Q: The target is a phosphopantetheine-binding protein from Actinomycetes, with this sequence: MALEQDDQLRALWREVLGPDADPAAGFINSGGDSFKAVLLATRVFETTGRDLDYLDVLEADGLDALRALVARTAPRG

The starting antibody Fv, numbered sequentially along each chain, is: VH: QVQLVQSGGGLVKPGGSLRLSCAASGFTFSSYGMSWIRQAPGKGLEWVSDISNDGSLIEYADFVKGRLTISRDNVKNSMYLHMNSLRVEDTAVYYCARHGLGDEVWGQGTLVTVSA VL: EIVMTQSPGTLSLSPGETATLSCRASQMVKRGFLAWYQQRRGQAPRLLIYGASRRATDTPDRFRGSGSGTDFILTISRLEPEDFAVYYCQYFLLGLSTFGQGTKLEIK

A model of the two together, with the target as the first chain:
Amino acid sequence: MALEQDDQLRALWREVLGPDADPAAGFINSGGDSFKAVLLATRVFETTGRDLDYLDVLEADGLDALRALVARTAPRG
Amino acid sequence: QVQLVQSGGGLVKPGGSLRLSCAASGFTFSSYGMSWIRQAPGKGLEWVSDISNDGSLIEYADFVKGRLTISRDNVKNSMYLHMNSLRVEDTAVYYCARHGLGDEVWGQGTLVTVSA
Amino acid sequence: EIVMTQSPGTLSLSPGETATLSCRASQMVKRGFLAWYQQRRGQAPRLLIYGASRRATDTPDRFRGSGSGTDFILTISRLEPEDFAVYYCQYFLLGLSTFGQGTKLEIK
């Protein structure tokens, strides 16, 4: 479950920011903006049931930060 | 100084066309997503369209899909709203806006009047 | 489709008082996507609050946002003359951004 979710989150990060996006770089530094943050939050919810605040996505300092956001966000039923 | 300067409005007959322009200065335009928001005389705010920083993500309100087209030119630091098949109910002040993290910038607004 | 309904339509108060403005969503909405705007007569709107409770750049601390689910509140303490304006809530969702109809805060 967690490992499959981690793989899914990496795929979503690249889908939204591009295939060459550096997972260690921040969301904004990888070419993210507010609209891309809303898109990623939406795709994370569709995939994991975790209802992220797009503002936290926008501020994320990399893929590991996104993973931490997902891990600490309760699923919405 | 961070600024959005709008132009291109005016009076047009129903079925007509206009192109609205929003010129950016004082910031790195290509790093920011942009929106069009409109306000009919005496009425509230209504979202029209969004465009991401590189133009890869575009969304329209349901009521304007197919008639209005948003675009941006990151070399000229400008965003546009191409308006076609205009209707009387499209009469409004149109605002462009730049979105950031708690830091938004709005243009001064451009009046579009659609009247027979 | 989500409808944002603001109340009251008009609120008449004096400087120094506290204003409480309500925004109700037609269904449960994400706090993070809820914003408040101020529009003074003859001006473009200005972002005041984003993420339901975060103050935008240059928003005075007398402006406070709160709420979750379907019910959101903007509280303006110690009203200044420049605060008498129209206020809008907005729910931002990809492709479905929606503003409330506005609350006019007018001087008594």
């Amino acid at each position: 479950m967690a490992l499959e979710q981690d793989d899914q989150l990496r795929a979503l990060w690249r889908e939204v920011l591009g295939p060459d996006a550096d997972p260690a770089a921040g969301f904004i530094n990888s070419g993210g903006d507010s609209f891309k943050a809303v898109l990623l939050a939406t795709r994370v919810f569709e995939t994991t049931g975790r209802d992220l605040d797009y503002l936290d996505v926008l501020e994320a300092d990399g893929l590991d930060a996104l993973r931490a956001l997902v891990a600490r966000t309760a699923p919405r039923g | 100084q961070v600024q959005l300067v709008q132009s291109g409005g005016g009076l047009v007959k129903p079925g007509g066309s206009l192109r609205l322009s929003c010129a950016a200065s004082g910031f790195t335009f290509s790093s920011y997503g942009m929106s069009w928001i409109r306000q009919a005389p005496g009425k509230g705010l209504e979202w029209v369209s969004d465009i991401s920083n590189d133009g890869s993500l575009i969304e329209y309100a349901d009521f304007v899909k197919g008639r209005l087209t948003i675009s941006r030119d990151n070399v000229k630091n400008s965003m546009y709203l191409h308006m076609n098949s205009l209707r009387v109910e499209d009469t409004a002040v149109y605002y462009c806006a730049r979105h950031g993290l708690g830091d938004e910038v709005w243009g001064q607004g451009t009046l579009v009047t659609v009247s027979a | 489709e989500i409808v944002m309904t603001q109340s009251p339509g008009t609120l008449s108060l004096s400087p120094g008082e506290t204003a409480t403005l309500s925004c109700r969503a037609s269904q449960m909405v994400k706090r993070g996507f809820l914003a408040w705007y101020q529009q003074r007569r003859g001006q473009a709107p200005r972002l005041l609050i984003y993420g339901a409770s975060r103050r935008a750049t240059d928003t005075p601390d007398r402006f406070r946002g709160s709420g979750s689910g379907t019910d959101f509140i903007l509280t303006i303490s110690r009203l200044e003359p420049e605060d008498f304006a129209v206020y809008y809530c907005q729910y931002f969702l990809l492709g479905l951004s929606t503003f409330g109809q506005g609350t006019k805060l007018e001087i008594k």

A: Every structure and outcome here is a computational prediction, and none comes from an assay.

Q: What would you expect heavy S52H with light M28L and F92M to do to binding?

A: Probably weaken it greatly, so the starting design remains the reference. In that design, light Phe92 in CDR-L3 packs against target Phe35 and Val38, heavy Ser52 grazes target Asp33, Phe35 and Lys36, and light Met28 has no lasting contact. The variant has no reliable pose, so its contacts cannot explain the loss.

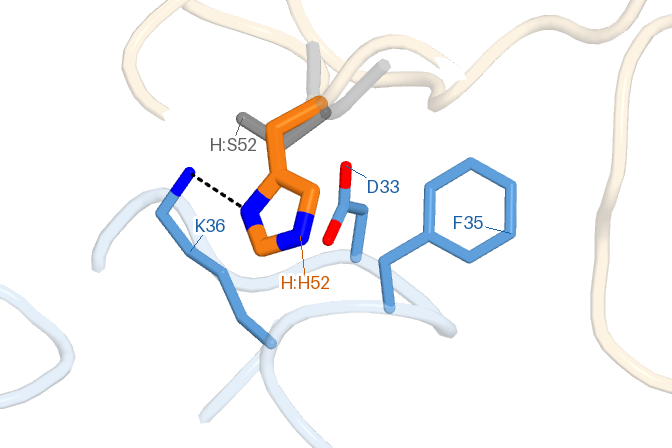
Heavy S52H is shown near target Asp33, Phe35 and Lys36, with the old side chain gray, the new one orange and target residues blue. Dashes in these pictures mark polar contacts in a single prediction; the discussion ignores those that don't recur across predictions.

Q: Would swapping the reference for heavy G33P with light F33Y and L93R improve binding?

A: Yes, an improvement is predicted, and all three carry forward. In CDR-H1, heavy Pro33 packs against target Asp33, where glycine made a backbone hydrogen bond. In CDR-L1, light Tyr33 keeps phenylalanine's packing on target Val38 and Tyr54 and adds hydrogen bonds to the backbone of target Leu52 and Tyr54. Light Arg93 forms a salt bridge with target Asp51, where leucine had no stable contact, while light Lys30 loses its own bridge there. This variant cannot apportion the credit.

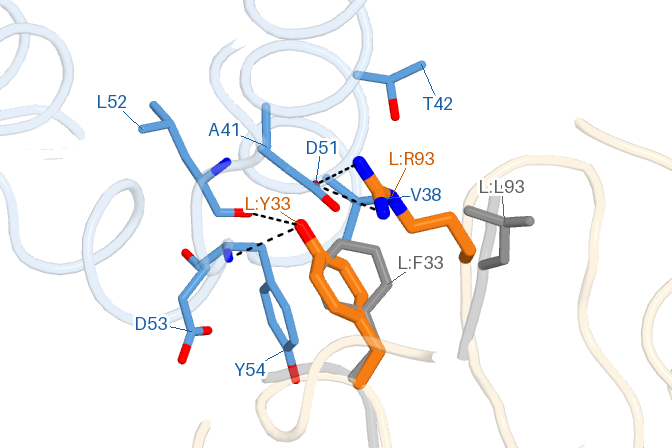
Light F33Y and L93R are shown with target Val38, Asp51, Leu52 and Tyr54.

Q: True or false: relative to the reference, light Y33L would favor binding.

A: False; it is predicted to disfavor binding. Leucine still packs on target Tyr54 but loses target Val38 and the backbone hydrogen bonds. Light Lys30 also takes over the bridge to target Asp51 from light Arg93. The site seems to need tyrosine's reach and hydroxyl.

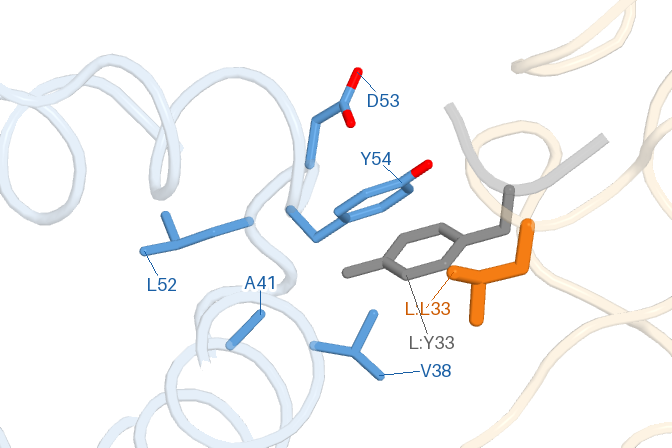
Light Y33L is shown with target Val38, Leu52 and Tyr54.

Q: Is the variant with light Y33G, Y50D and L94R predicted to strengthen or weaken binding?

A: Predicted to weaken it greatly. Light Gly33 only brushes target Tyr54, and light Asp50, in the framework, loses tyrosine's packing on target Leu55. Light Arg94 touches target Val38 as well as Leu39, but brings a charge to a nonpolar patch. Removing both aromatic rings is a plausible cause, though the mutations are not separated.

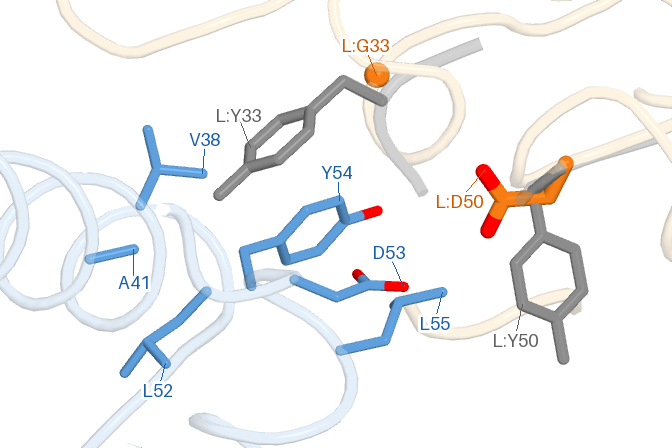
Light Y33G and Y50D are shown with target Val38, Tyr54 and Leu55.

Q: Up, down or flat: how does light L94V affect predicted binding?

A: Up, and this becomes the reference. Leucine at this CDR-L3 position packs only on target Leu39, whereas valine meets target Val38, Leu39 and Thr42. The shorter, branched side chain appears to sit more snugly against this helix.

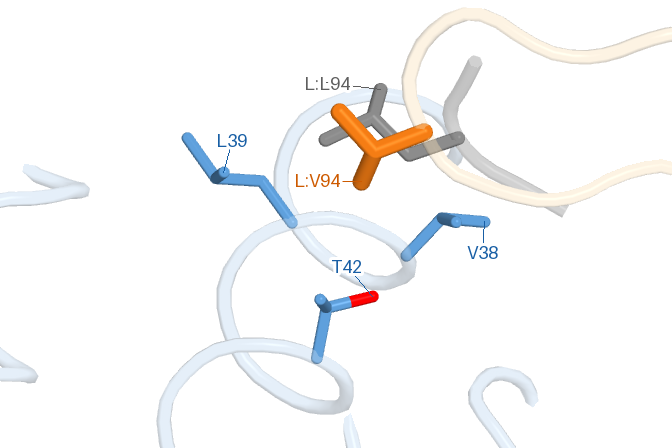
Light L94V is shown with target Val38, Leu39 and Thr42.

Q: What would you expect from light K30G?

A: Probably no real change in binding, so the reference stays. The CDR-L1 lysine packs along target Asp51, Leu52 and Asp53 and hydrogen-bonds to the backbone of target Asp51. Glycine gives up nearly all of that. Meanwhile light Arg93 gains hydrogen bonds to target Thr42 and the backbone of target Ala41, which may compensate.

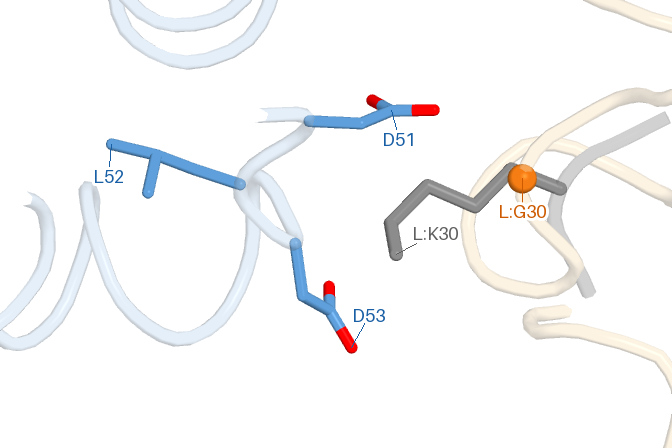
Light K30G is shown with target Asp51, Leu52 and Asp53.

Q: Would heavy D50G and N53Q with light G32R improve on the reference?

A: No, a large setback is predicted. In CDR-H2, heavy Gly50 loses most of aspartate's packing on target Phe35. Heavy Gln53 keeps asparagine's hydrogen bonds to target Gly31 and Asp33 but loses the one to target Lys36. Light Arg32 gains a salt bridge to target Asp51, while neighboring light Tyr33 loses its bond to the backbone of target Leu52. The new charge pair apparently cannot offset these disruptions.

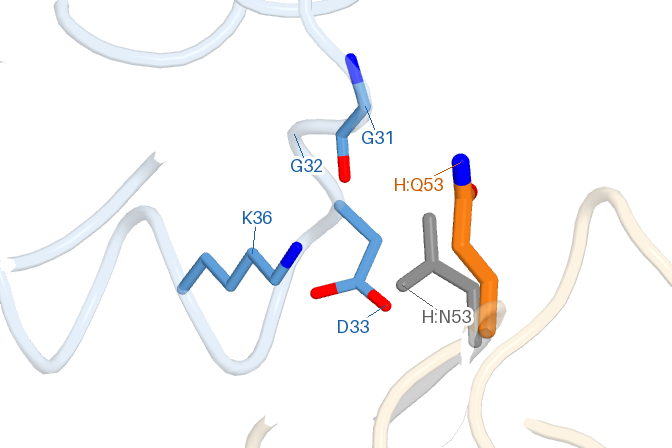
Heavy N53Q is shown with target Gly31, Asp33 and Lys36.

Q: True or false: heavy S52G with light Y33N and V94M would favor binding.

A: False; it is predicted to disfavor binding strongly. In the reference, heavy Ser52 packs on target Lys36, light Tyr33 grips the region around target Tyr54, and light Val94 fits against target Val38, Leu39 and Thr42. No dependable pose emerges for the variant, so what the replacements do is unclear.

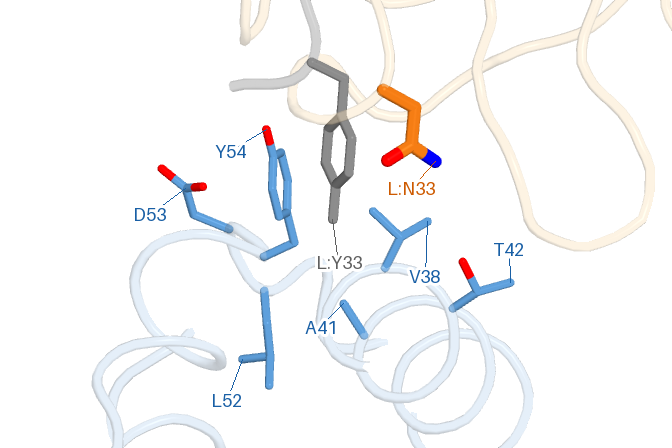
Light Y33N is shown with target Val38, Leu52 and Tyr54.

Q: Is heavy N53G predicted to strengthen or weaken binding?

A: Predicted to weaken it. Glycine retains the backbone hydrogen bond to target Asp33, but loses the packing there and the bonds to target Lys36 and the backbone of target Gly31. Contacts appear elsewhere, including a salt bridge from heavy Glu59 to target Arg43, yet they do not seem to replace asparagine's hold on this polar edge.

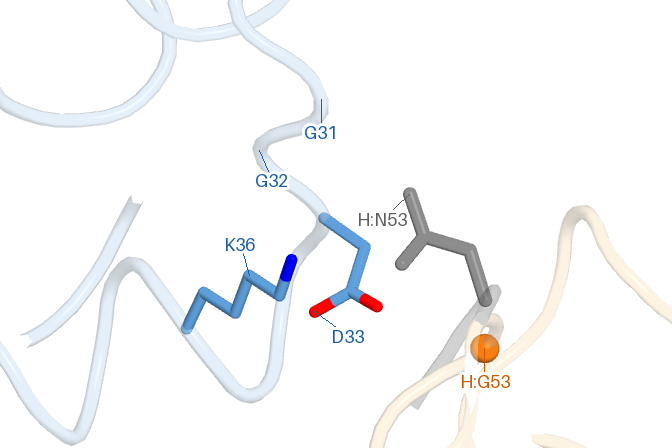
Heavy N53G is shown with target Gly31, Asp33 and Lys36.

Q: Up, down or flat for predicted binding with heavy I51L and E59D plus light Y33D?

A: Down, by a lot. Both heavy positions keep their previous contact with target Phe35. Light Asp33, however, loses tyrosine's packing and hydrogen bonds, and the bridge to target Asp51 passes from light Arg93 to light Lys30. A short, acidic side chain probably suits this partly nonpolar site poorly, although it is not tested alone.

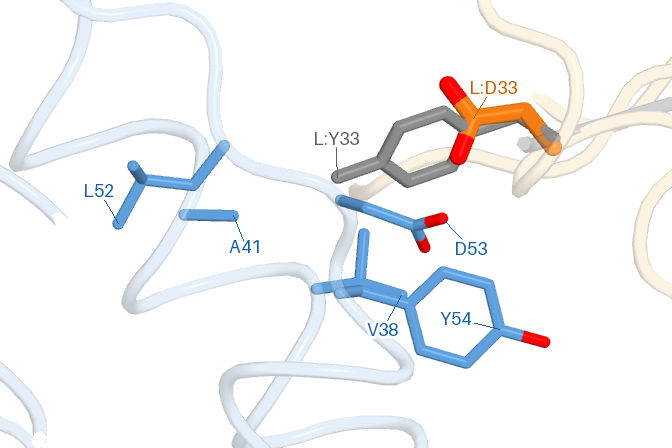
Light Y33D is shown with target Val38, Leu52, Asp53 and Tyr54.

Q: What would you expect heavy L57F with light V29I and K30G to do to binding?

A: Probably strengthen it, and all three enter the reference. In CDR-H2, heavy Phe57 keeps leucine's contacts with target Phe35 and Leu39 and extends to target Val16 and Lys36. Light Ile29 merely grazes target Arg76. Light Gly30 again sheds lysine's contacts as light Arg93 bonds to target Ala41 and Thr42. Since light K30G alone is neutral, the broader aromatic packing is the likeliest explanation, but light V29I may contribute.

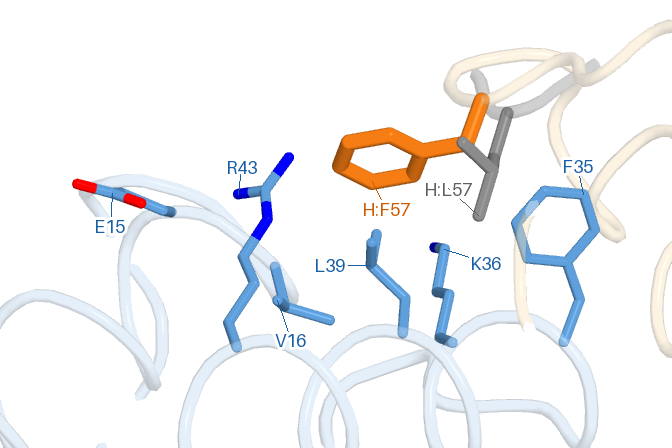
Heavy L57F is shown with target Val16, Phe35, Lys36 and Leu39.

Q: Would swapping the reference for heavy P33G improve binding?

A: No, the prediction is a large setback. Proline packs on target Asp33 and Phe35. Restoring glycine recovers a backbone hydrogen bond to target Asp33 but removes that packing, and heavy Asn53 loses its contacts with the same aspartate. This single reversal shows that proline matters in the model, perhaps by both filling space and stiffening the loop.

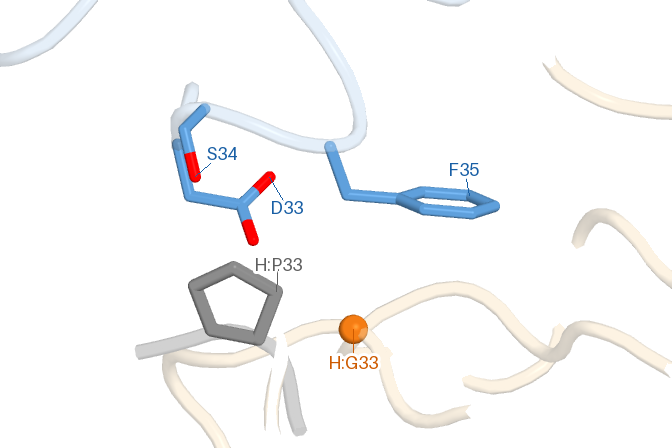
Heavy P33G is shown with target Asp33, Ser34 and Phe35.

Q: True or false: light R93N would favor binding.

A: False; weaker binding is predicted. Asparagine keeps a hydrogen bond to target Thr42 and packs on target Val38, but loses the salt bridge to target Asp51 and the bond to the backbone of target Ala41. Arginine's length and charge seem to let it link the helix and the acidic loop.

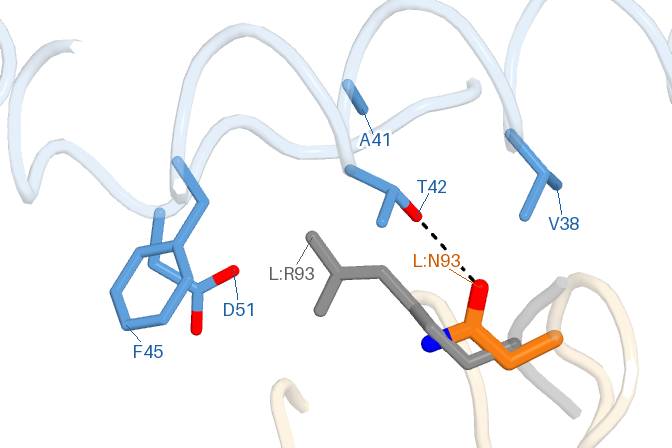
Light R93N is shown with target Val38, Ala41, Thr42 and Asp51.

Q: Is heavy N53L with light M28D and F92L predicted to strengthen or weaken binding?

A: Predicted to weaken it. Heavy Leu53 packs on target Asp33 and Lys36, but cannot make asparagine's side-chain hydrogen bonds. Light Leu92 hardly reaches target Val38, whereas phenylalanine rests on both it and target Tyr54. Light Asp28 adds a salt bridge to target Arg76, which is apparently too little to compensate.

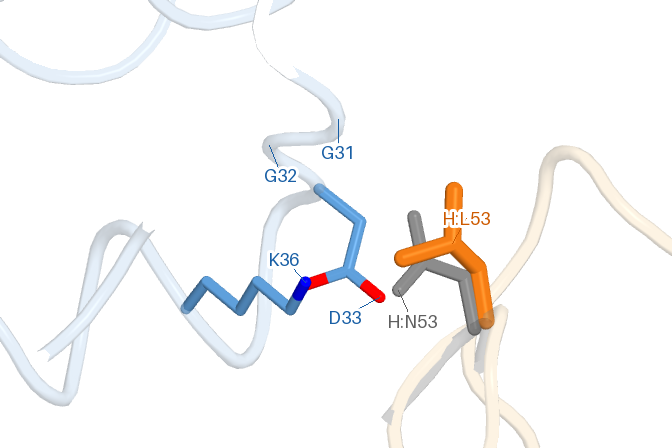
Heavy N53L is shown with target Gly31, Asp33 and Lys36.

Q: Up, down or flat: how does heavy E59D affect predicted binding?

A: Flat, and the reference keeps glutamate. The shorter aspartate retains the charge but loses most of the packing on target Phe35, suggesting that this CDR-H2 contact contributes little.

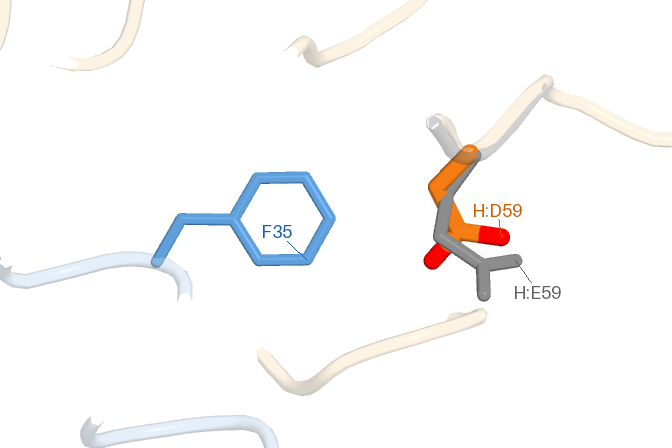
Heavy E59D is shown with target Phe35.

Q: What would you expect from heavy F57R?

A: Probably much weaker binding. Arginine still packs on target Phe35 and Leu39 and gains a hydrogen bond to the backbone of target Glu15, but loses target Val16 and Lys36. A flexible, charged side chain seems a poor substitute for a ring on this largely nonpolar patch, especially near a lysine.

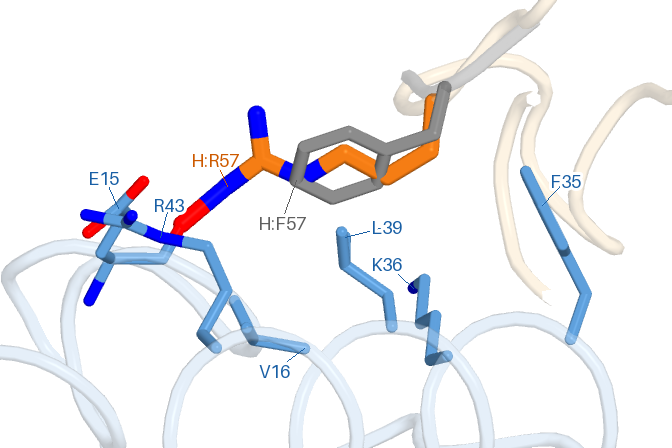
Heavy F57R is shown with target Glu15, Val16, Phe35, Lys36 and Leu39.

Q: Would heavy P33L with light Y33R and F92Y improve on the reference?

A: No, a large setback is predicted. The variant replaces the proline against target Asp33 and Phe35 and alters both rings that meet target Val38 and Tyr54. Its pose is too uncertain to assign new contacts or single out a cause.

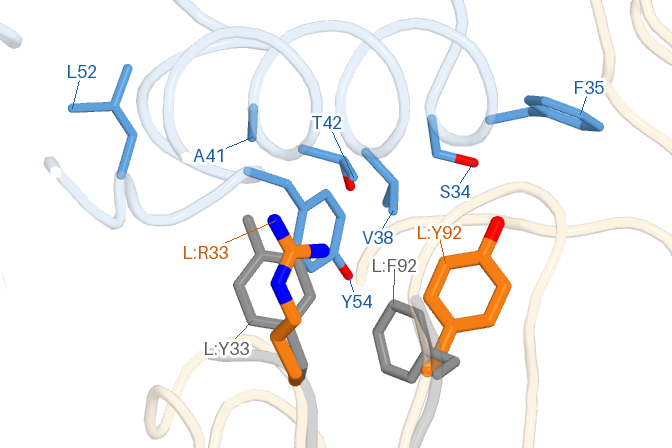
Light Y33R and F92Y are shown near target Phe35, Val38 and Tyr54, with the variant overlaid on the reference's pose.

Q: Which design comes out best overall?

A: The one carrying heavy G33P and L57F with light V29I, K30G, F33Y, L93R and L94V. It is predicted to bind far better than the start, with a confidently modelled interface.

Its sequence is: VH: QVQLVQSGGGLVKPGGSLRLSCAASGFTFSSYPMSWIRQAPGKGLEWVSDISNDGSFIEYADFVKGRLTISRDNVKNSMYLHMNSLRVEDTAVYYCARHGLGDEVWGQGTLVTVSA VL: EIVMTQSPGTLSLSPGETATLSCRASQMIGRGYLAWYQQRRGQAPRLLIYGASRRATDTPDRFRGSGSGTDFILTISRLEPEDFAVYYCQYFRVGLSTFGQGTKLEIK

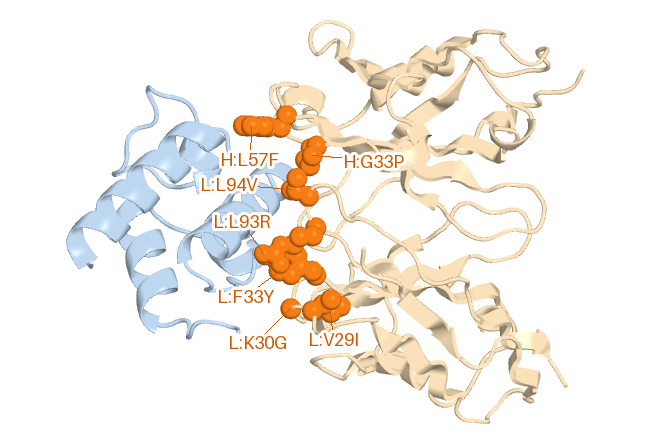
The whole final complex is shown with the target pale blue, the binder pale orange and side chains that differ from the start as orange spheres.

Q: What does this target want from a binder?

A: The predictions favor close packing along the helix bearing target Phe35, Val38 and Leu39, with proline at heavy 33, phenylalanine at heavy 57 and a compact valine at light 94. Around target Tyr54 they favor tyrosine at light 33, which combines packing with hydrogen bonds to the target backbone. Light Phe92 and Tyr50 add aromatic contacts, though neither is tested alone.

At the polar edges, they favor asparagine at heavy 53 for target Gly31, Asp33 and Lys36, beside heavy Asp54's untested salt bridge to that lysine. They also favor arginine at light 93, reaching target Ala41, Thr42 and Asp51. Light 30 tolerates glycine, and heavy 59 accepts either acidic residue.

They disfavor replacing light Tyr33, cutting heavy Pro33 or Asn53 back to glycine, putting arginine at heavy 57, and giving up close packing in exchange for an extra salt bridge or hydrogen bond.